# A nanobody against an Arcobacter thioredoxin domain-containing protein

The binder covers a patch where a helix of the target lies beside strands and a loop, a surface that mixes greasy side chains with charged ones. The target is a thioredoxin domain-containing protein from Arcobacter, possibly just one domain of it, and the binder is a nanobody of 120 residues. Every structure and change in binding described here comes from computer prediction, with no laboratory measurement.

Target sequence: MKAISNLEQIKEIIASREALIIYFSSKSCSVCKVLKPKIEKEVSSYFDKISFFEIKIEESLEISSYFTVFQAPTILFYLDGKEFLKEGKNISISAFINAIKRPYEMFYGE

Starting nanobody: QVQLQESGGGLVQAGGSLRLSCAASGSIAGVYELGWYRQAPGKQRELVAAIFRGDITMYANSVKGRFTISRDNAANTVYLQMNSLKPEDTAVYYCNVYGVGSSSPSWEYWGQGTQVTVSS

Predicted starting complex, target first:
Amino acid sequence: MKAISNLEQIKEIIASREALIIYFSSKSCSVCKVLKPKIEKEVSSYFDKISFFEIKIEESLEISSYFTVFQAPTILFYLDGKEFLKEGKNISISAFINAIKRPYEMFYGE
Amino acid sequence: QVQLQESGGGLVQAGGSLRLSCAASGSIAGVYELGWYRQAPGKQRELVAAIFRGDITMYANSVKGRFTISRDNAANTVYLQMNSLKPEDTAVYYCNVYGVGSSSPSWEYWGQGTQVTVSS
């Protein structure tokens, strides 16, 4: 019996159309450890329906390849089965929150 | 700074069609979101349709199947095709551009609005 992979769980959430954030990190990314808890805190303070996954690129090459993510940090936002946002490099948390707020409110606010 | 100018509004009978245009003074290629909003008398402004990067579209439930948002990046123009119009679609329609950046603040610009009136 094989364990259910994170990729299978992520695909199920995308198929359900619910909101999903995938945060890609790596051991070589010095800023990723500091950035992750800030993102999680800010997201949870504004939104209560978003699933959050952290994926370490070197530990999950299948997932990184599937989403075509080759650098850390990279953050993806999925909603309604669609990739709304893919940001990397110097992620602005406030800009990210503002960008996802609009489609989130359209999808859930009714 | 981007300036937005809507056009194509007017009076139309129920069941009719209109196409709104929003001309931008600068490039709309690569912006995060282009949107159409509307505000009826005595009501709050509401999102009607949006087109995001990668041509991902979302629609308010009240207009799904009747309205289509599109863009022409070469013309710096975003469109709203409105079919099967109903009296409840009567409103001022506004064009909106929203941008995000990793190293700069987000920005937003609005058009002046164009009136759409649907008679019964």
């Amino acid at each position: 019996m094989k364990a259910i992979s994170n990729l299978e769980q992520i695909k199920e959430i995308i198929a359900s159309r619910e909101a999903l954030i995938i945060y890609f990190s790596s051991k070589s990314c010095s800023v990723c450890k500091v950035l992750k808890p800030k993102i999680e805190k800010e997201v949870s303070s504004y939104f209560d329906k978003i699933s959050f996954f952290e994926i370490k690129i070197e530990e999950s090459l299948e997932i990184s390849s599937y989403f075509t993510v080759f650098q850390a940090p990279t953050i993806l936002f999925y909603l309604d089965g669609k990739e709304f946002l893919k940001e990397g490099k110097n992620i602005s948390i406030s800009a990210f929150i503002n960008a996802i707020k609009r489609p989130y409110e359209m999808f859930y606010g009714e | 700074q981007v300036q937005l100018q809507e056009s194509g509004g007017g009076l139309v009978q129920a069941g009719g069609s209109l196409r709104l245009s929003c001309a931008a003074s600068g490039s709309i290629a690569g912006v995060y979101e282009l949107g159409w909003y509307r505000q009826a008398p005595g009501k709050q402004r509401e999102l009607v349709a949006a087109i995001f990067r990668g041509d991902i579209t979302m629609y308010a439930n009240s207009v799904k199947g009747r309205f289509t948002i599109s863009r022409d990046n070469a013309a710096n123009t975003v469109y709203l095709q409105m079919n099967s119009l109903k009296p409840e679609d009567t409103a001022v329609y506004y064009c909106n551009v929203y941008g995000v950046g990793s190293s700069s603040p987000s920005w937003e610009y609005w058009g002046q609005g164009t009136q759409v009136t649907v008679s019964s």

Numbering runs sequentially along each chain, without an antibody scheme. Each round mutates the current lead, the best design so far, and is compared with it. Mutations are always in the binder, and target residues are marked as such.

## Around the helix arginine

Q: Binder E33, in CDR1, lies against target R102 and forms a salt bridge with it. What does E33→I do?

A: The variant is predicted to bind much more tightly and becomes the current lead. The pose shifts, I33 touches target R102, P103 and M106, and binder F52 also reaches that methionine. An uncharged side chain probably suits this partly greasy spot, while binder E108 still pairs with the arginine.

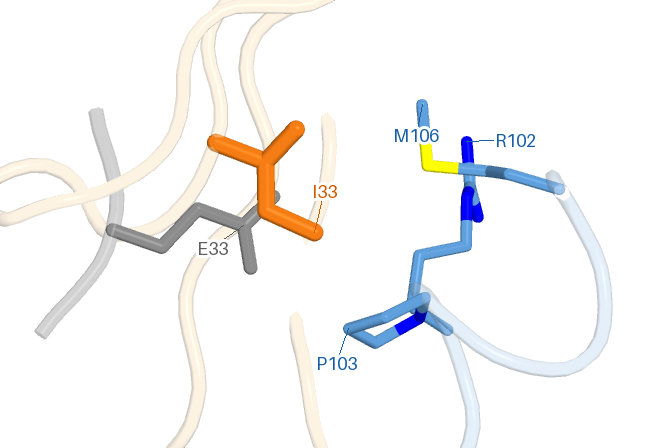
E33→I beside target R102, P103 and M106, with the old side chain gray, the new one orange and target residues blue. Throughout, dashed lines are the polar contacts of just the one model drawn; the text follows the consensus of the predictions, so the two can differ.

Q: In CDR3, Y98 rests against target R102. How does Y98→L fare?

A: Predicted binding is much weaker, and the model cannot place the binder reliably. In this design, leucine may be a poor substitute for the broad ring.

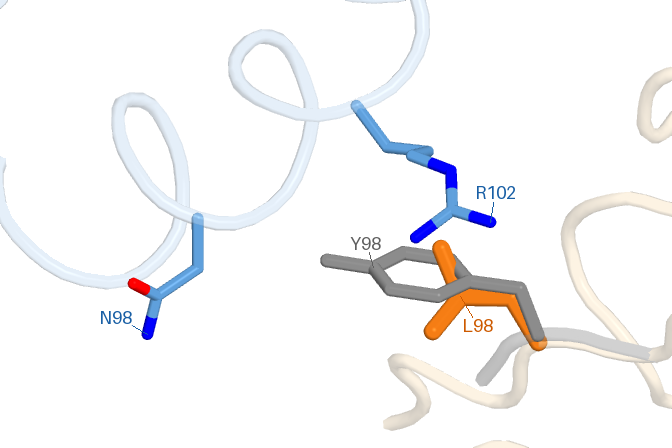
Y98→L, laid onto the earlier pose, with target N98 and R102.

Q: Y32, in CDR1, touches target A99 and P103 and hydrogen-bonds to the backbone of that alanine. What follows from Y32→H?

A: This variant is predicted to bind far more weakly, with no dependable pose. Histidine is shorter and may be unable to reach the same backbone.

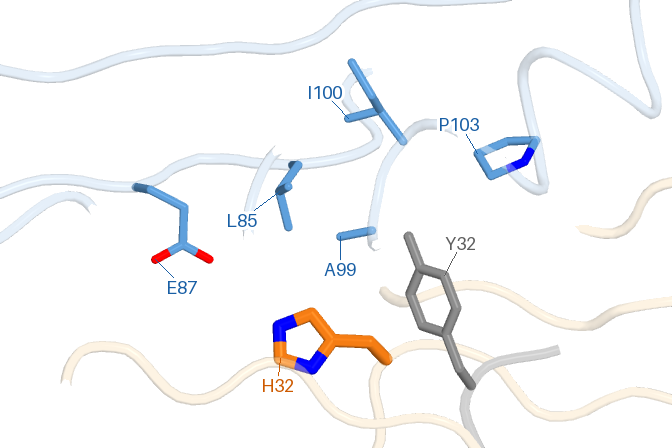
Y32→H with target L85, E87, A99, I100 and P103.

Q: E108, in CDR3, makes a salt bridge with target R102. What happens with E108→Y?

A: The mutant is expected to bind much more weakly. Y108 lies against the arginine and hydrogen-bonds to it, but binder N96 loses its own bond there and I33 leaves target P103. A neutral contact apparently cannot replace this charge pair.

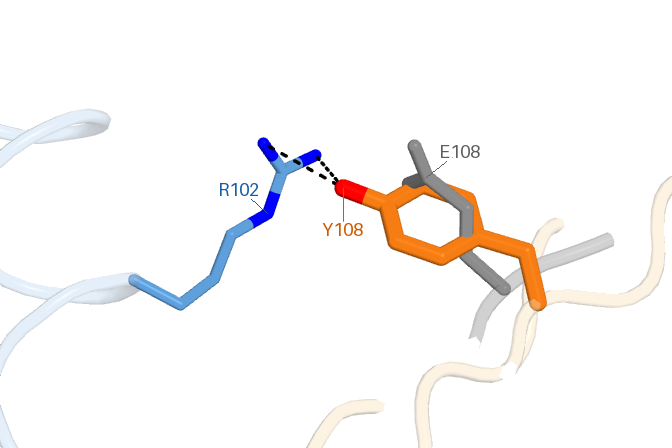
E108→Y next to target R102.

Q: I33 touches target R102, P103 and M106, Y98 meets the same arginine, and binder S102 in CDR3 grazes target A95. What about I33→L, Y98→R and S102→P together?

A: The trio is predicted to bind much more weakly, and its placement is uncertain. R98 could repel the target arginine and proline could constrain the loop, but no single mutation can be blamed.

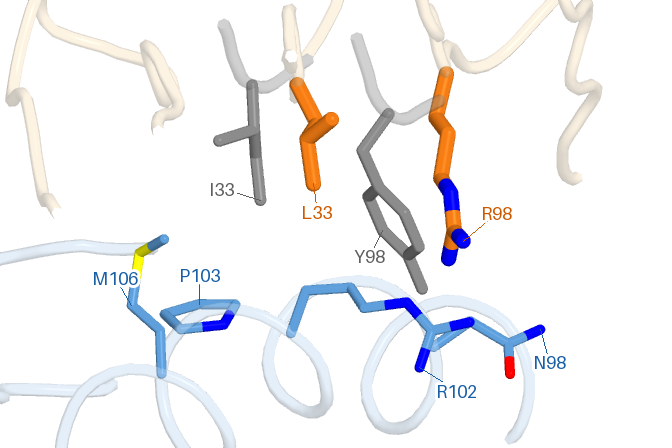
I33→L and Y98→R with target N98, R102, P103 and M106.

## Between strand and helix

Q: In CDR2, F52 contacts target F84, P103 and M106, while M58 contacts target F84, M106 and F107. How do F52→W and M58→F fare alongside E108→Y, at the salt bridge to target R102?

A: Far weaker binding is predicted, and no trustworthy pose emerges. Larger rings may crowd the patch, although E108→Y is costly alone and could account for the result.

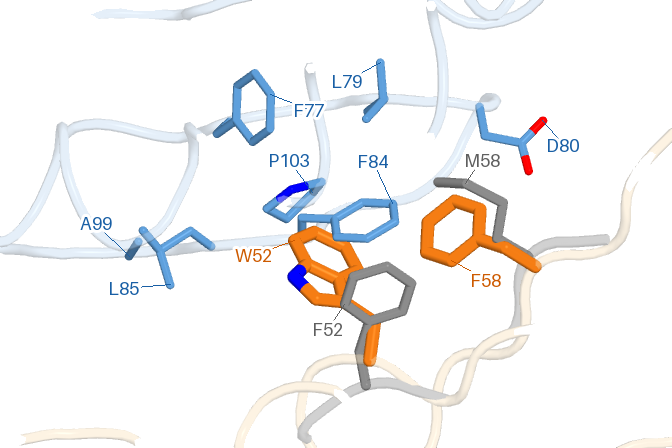
F52→W and M58→F, laid onto the earlier pose, near target F77, F84, L85 and P103.

Q: Y32 supplies both a ring and a backbone hydrogen bond at target A99. What does Y32→T bring?

A: The design is predicted to bind much more weakly, without a convincing pose. Threonine has a hydroxyl, but probably holds it too close to its own backbone to span the gap.

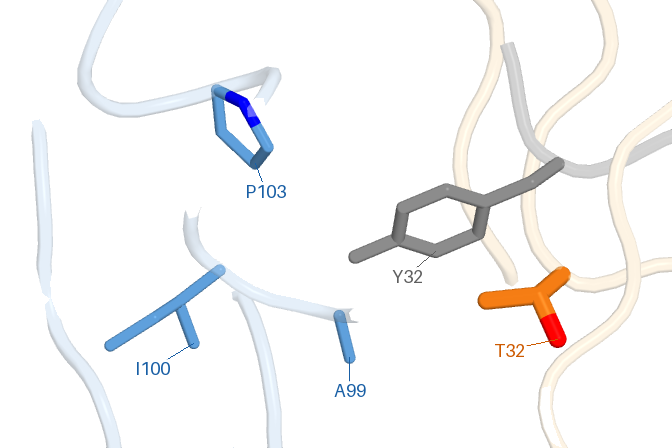
Y32→T with target A99, I100 and P103.

Q: F52 sits among target F84, P103 and M106. What is the effect of F52→D?

A: Modelled binding is far weaker, and the binder's position is unresolved. A short, charged side chain is likely a poor match for three nonpolar neighbours.

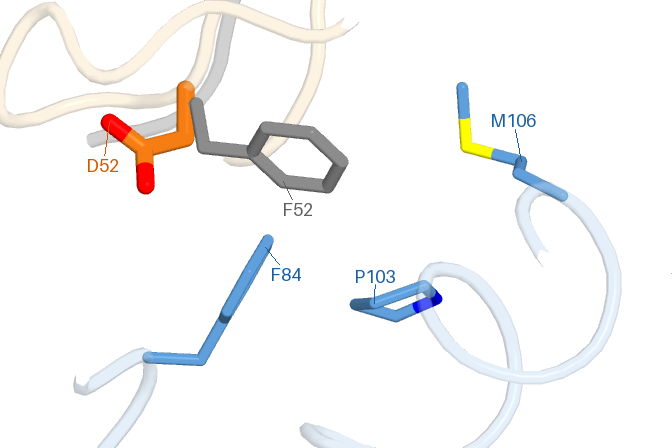
F52→D, laid onto the earlier pose, with target F84, P103 and M106.

## Along the helix face

Q: Y98 lies along target R102. What if Y98→F removes its hydroxyl?

A: The variant is predicted to bind more weakly. F98 still meets the arginine, but binder N96 loses its hydrogen bond there and I33 loses target P103. The hydroxyl may help position nearby groups in this design, though it has no evident bond to the target.

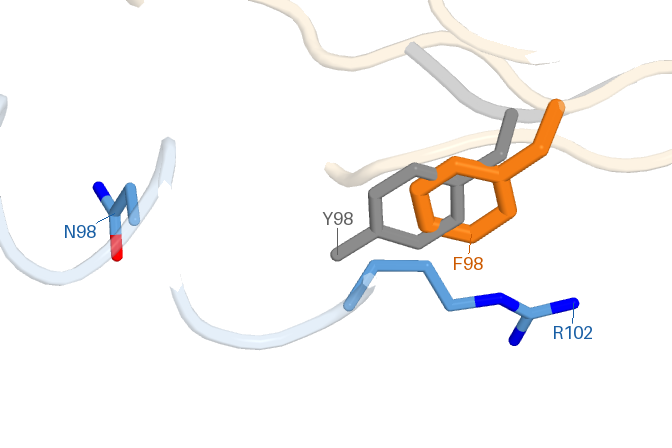
Y98→F with target N98 and R102.

Q: Y32 touches target A99 and P103 and bonds to the alanine's backbone. How does Y32→F compare?

A: It is predicted to bind more weakly, a smaller loss than with histidine or threonine. F32 keeps both packing contacts but lacks the hydrogen bond, and I33 slips from target P103. Ring and hydroxyl both appear to contribute.

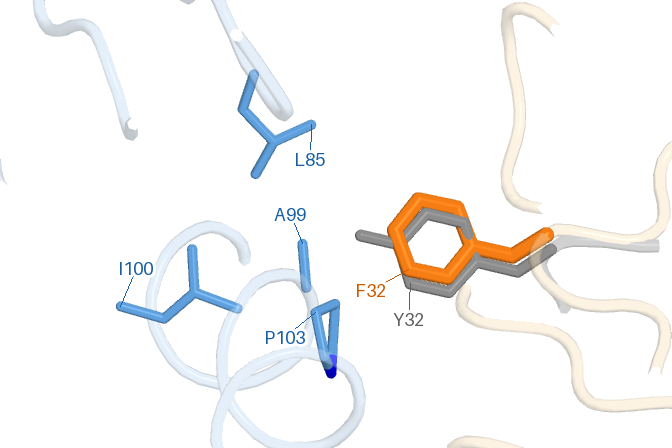
Y32→F with target L85, A99, I100 and P103.

Q: I33 contacts target R102, P103 and M106, I56 in CDR2 contacts target K82 and F84, and Y98 contacts the arginine. What comes of I33→L, I56→L and Y98→S?

A: Together they are expected to bind more weakly. In a shifted pose, L56 meets target L79, D80 and F84, while L33 and S98 only brush target R102. Binder N96 and T57 lose their hydrogen bonds. A looser hold on the arginine is a plausible cause, but the three effects cannot be separated.

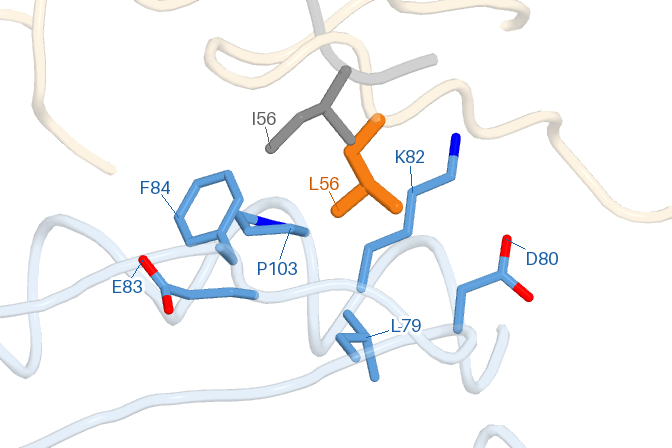
I56→L among target L79, D80, K82, E83, F84 and P103.

## The CDR3 loop

Q: Binder V100 lightly touches target N98 and A99. What does V100→A change?

A: The prediction is for weaker binding. Binder A100 grazes only target N98, and framework Y37 loses its hydrogen bond to target R102. Even a light contact may help seat the loop.

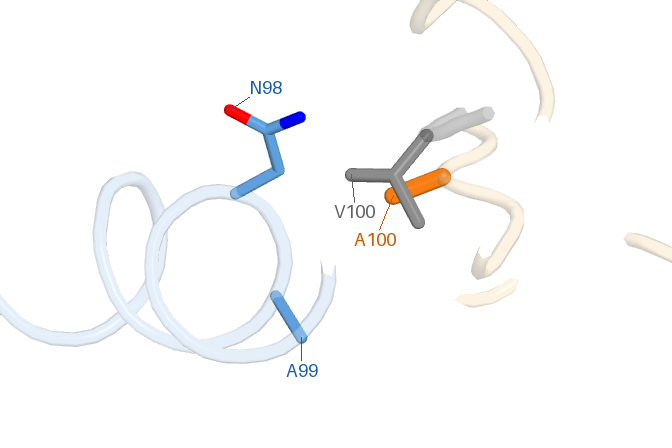
V100→A beside target N98 and A99.

Q: Binder G99 has no lasting contact with the target. How does G99→N turn out?

A: This design is predicted to bind more tightly and takes over as the current lead. Binder N99 has no lasting contact either, so contacts do not explain the gain. Replacing a flexible glycine might steady CDR3.

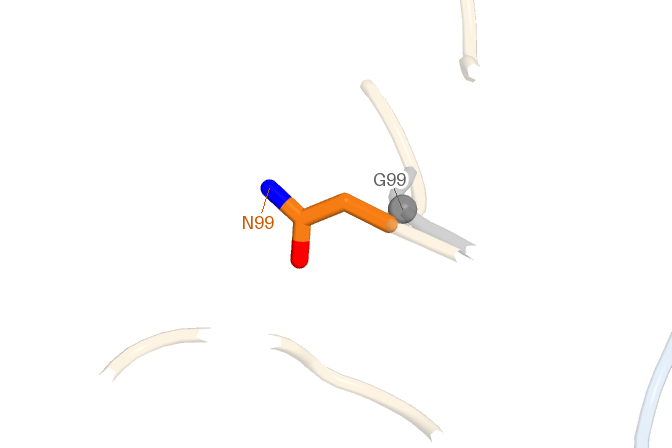
G99→N, with no target residue close enough to be drawn.

Q: With binder N99 next door, Y98 still rests against target R102. What does Y98→L do here?

A: Once again, the mutant is predicted to bind much more weakly. L98 reaches the arginine, but the pose moves: I33 leaves target P103 and M106, and T57 loses its backbone hydrogen bond to target K82. The cost may lie in how the neighbours rearrange.

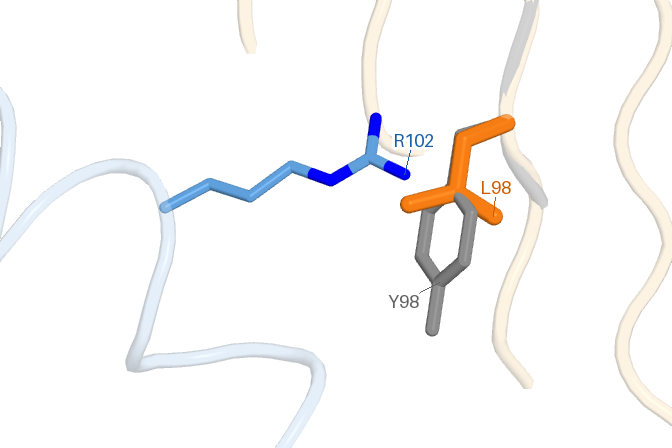
Y98→L at target R102, with the old binder laid onto the new pose.

## Where the loops meet helix and strands

Q: I33 touches target R102, P103 and M106. What is the result of I33→H?

A: The variant is predicted to bind about as tightly, and the current lead stays. H33 lies against target R102 and hydrogen-bonds to it, and a shift lets binder R53 form a salt bridge with target E83. These gains may offset the lost contacts with target P103 and M106.

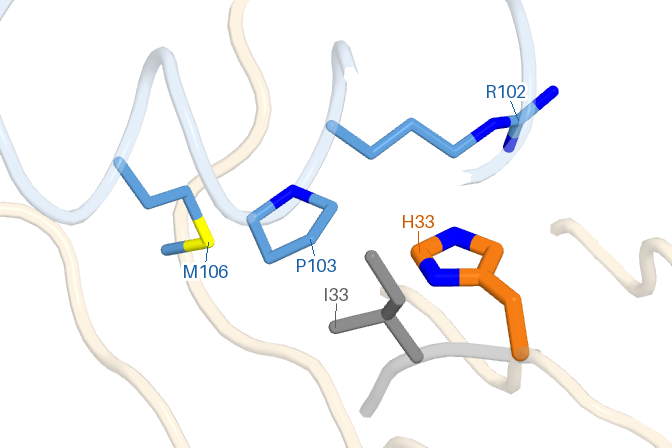
I33→H with target R102, P103 and M106.

Q: Starting from the same three contacts of I33, what does I33→M do?

A: Tighter binding is predicted, so this becomes the current lead. M33 touches only target R102. As the pose shifts, Y32 gains target L85, F52 trades target M106 for the arginine, and R53 pairs with target E87. Flexible methionine may allow a better overall fit, although histidine produces similar movements without a gain.

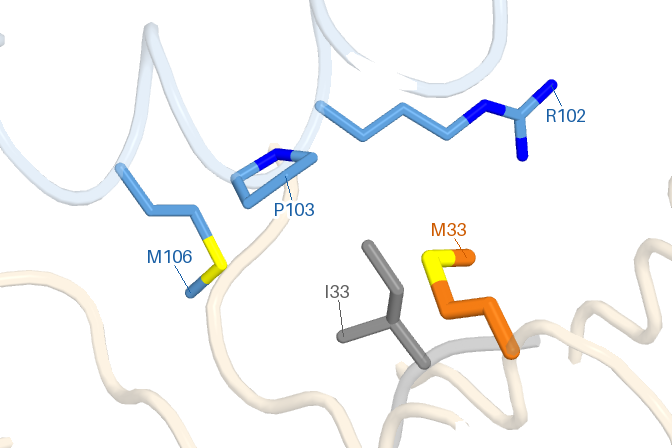
I33→M with target R102, P103 and M106.

Q: Y32 touches target L85 and A99 and bonds to the latter's backbone, R53 in CDR2 pairs with target E87, and Y98 meets target A99 and R102. How do Y32→F, R53→S and Y98→D fare?

A: The combination is predicted to bind more weakly. D98 forms a salt bridge with target R102 and S53 bonds to the backbone of target F84. However, the hydrogen bonds of binder Y32 and N96 vanish, along with the R53 salt bridge. These losses may outweigh the new bonds, and Y32→F alone is unfavorable in an earlier lead.

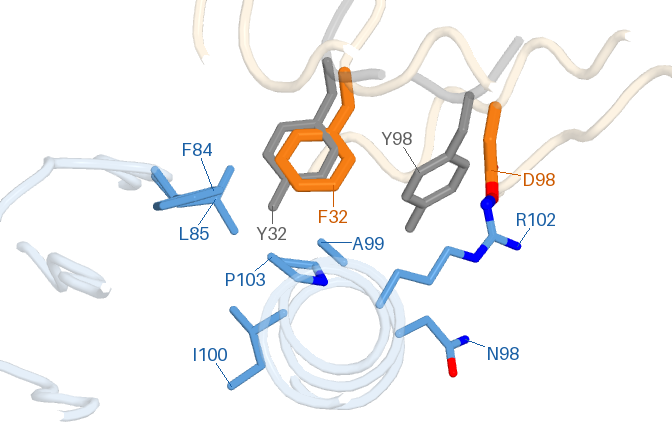
Y32→F and Y98→D near target F84, L85, A99, R102 and P103.

Q: D55 and T57 in CDR2 have no persistent target contacts, while Y98 touches target A99 and R102. What follows from D55→G, T57→I and Y98→L?

A: The design is predicted to bind more tightly and becomes the current lead. L98 keeps the arginine contact, binder V100 settles against target A99, and G55 and I57 remain without steady contacts. Since Y98→L alone is twice unfavorable, the CDR2 mutations or M33 may change what fits there. The contacts do not single out a cause.

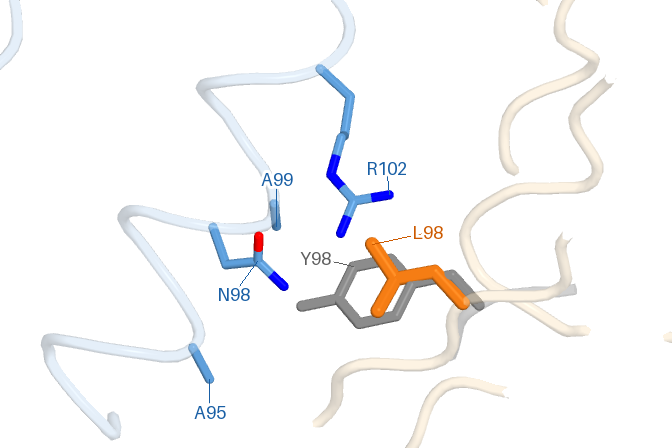
Y98→L with target A95, N98, A99 and R102.

## What the target wants from a binder

That last lead is the best design overall. It carries E33→M, D55→G, T57→I, Y98→L and G99→N, has a confidently modelled interface, and is predicted to bind much more tightly than the starting nanobody.

Final nanobody: QVQLQESGGGLVQAGGSLRLSCAASGSIAGVYMLGWYRQAPGKQRELVAAIFRGGIIMYANSVKGRFTISRDNAANTVYLQMNSLKPEDTAVYYCNVLNVGSSSPSWEYWGQGTQVTVSS

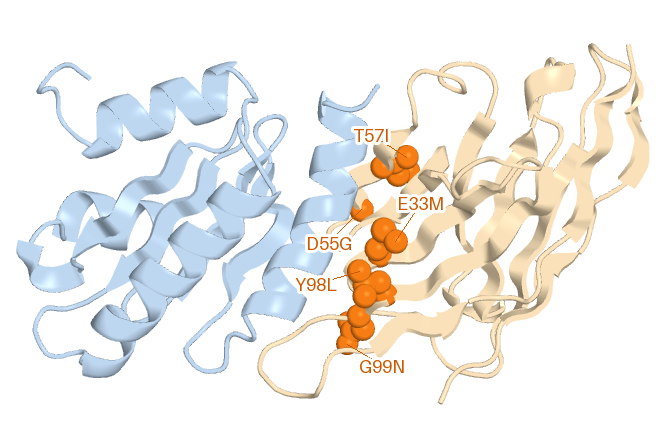
The whole final complex, with the target pale blue, the binder pale orange and side chains that differ from the start as orange spheres.

The predictions favor surrounding target R102 with complementary groups: a salt bridge from binder E108, hydrogen bonds from Y37 and N96, and packing from M33, L47, F52 and L98. Binder position 33 does better uncharged, with methionine ahead of isoleucine and histidine. Position 98 depends on context, with tyrosine preferred in the earlier leads and leucine succeeding only alongside other mutations.

Beside the arginine, target F84, P103, M106 and F107 offer a nonpolar surface, covered by binder L47, F52, I56 and M58. At target A99, the predictions favor the ring and hydroxyl of binder Y32, and valine over alanine at binder position 100. Asparagine is preferred to glycine at binder position 99, despite making no steady contact.

They argue against shortening Y32 or removing its hydroxyl, putting aspartate in place of F52, and trading the charge of E108 for a ring.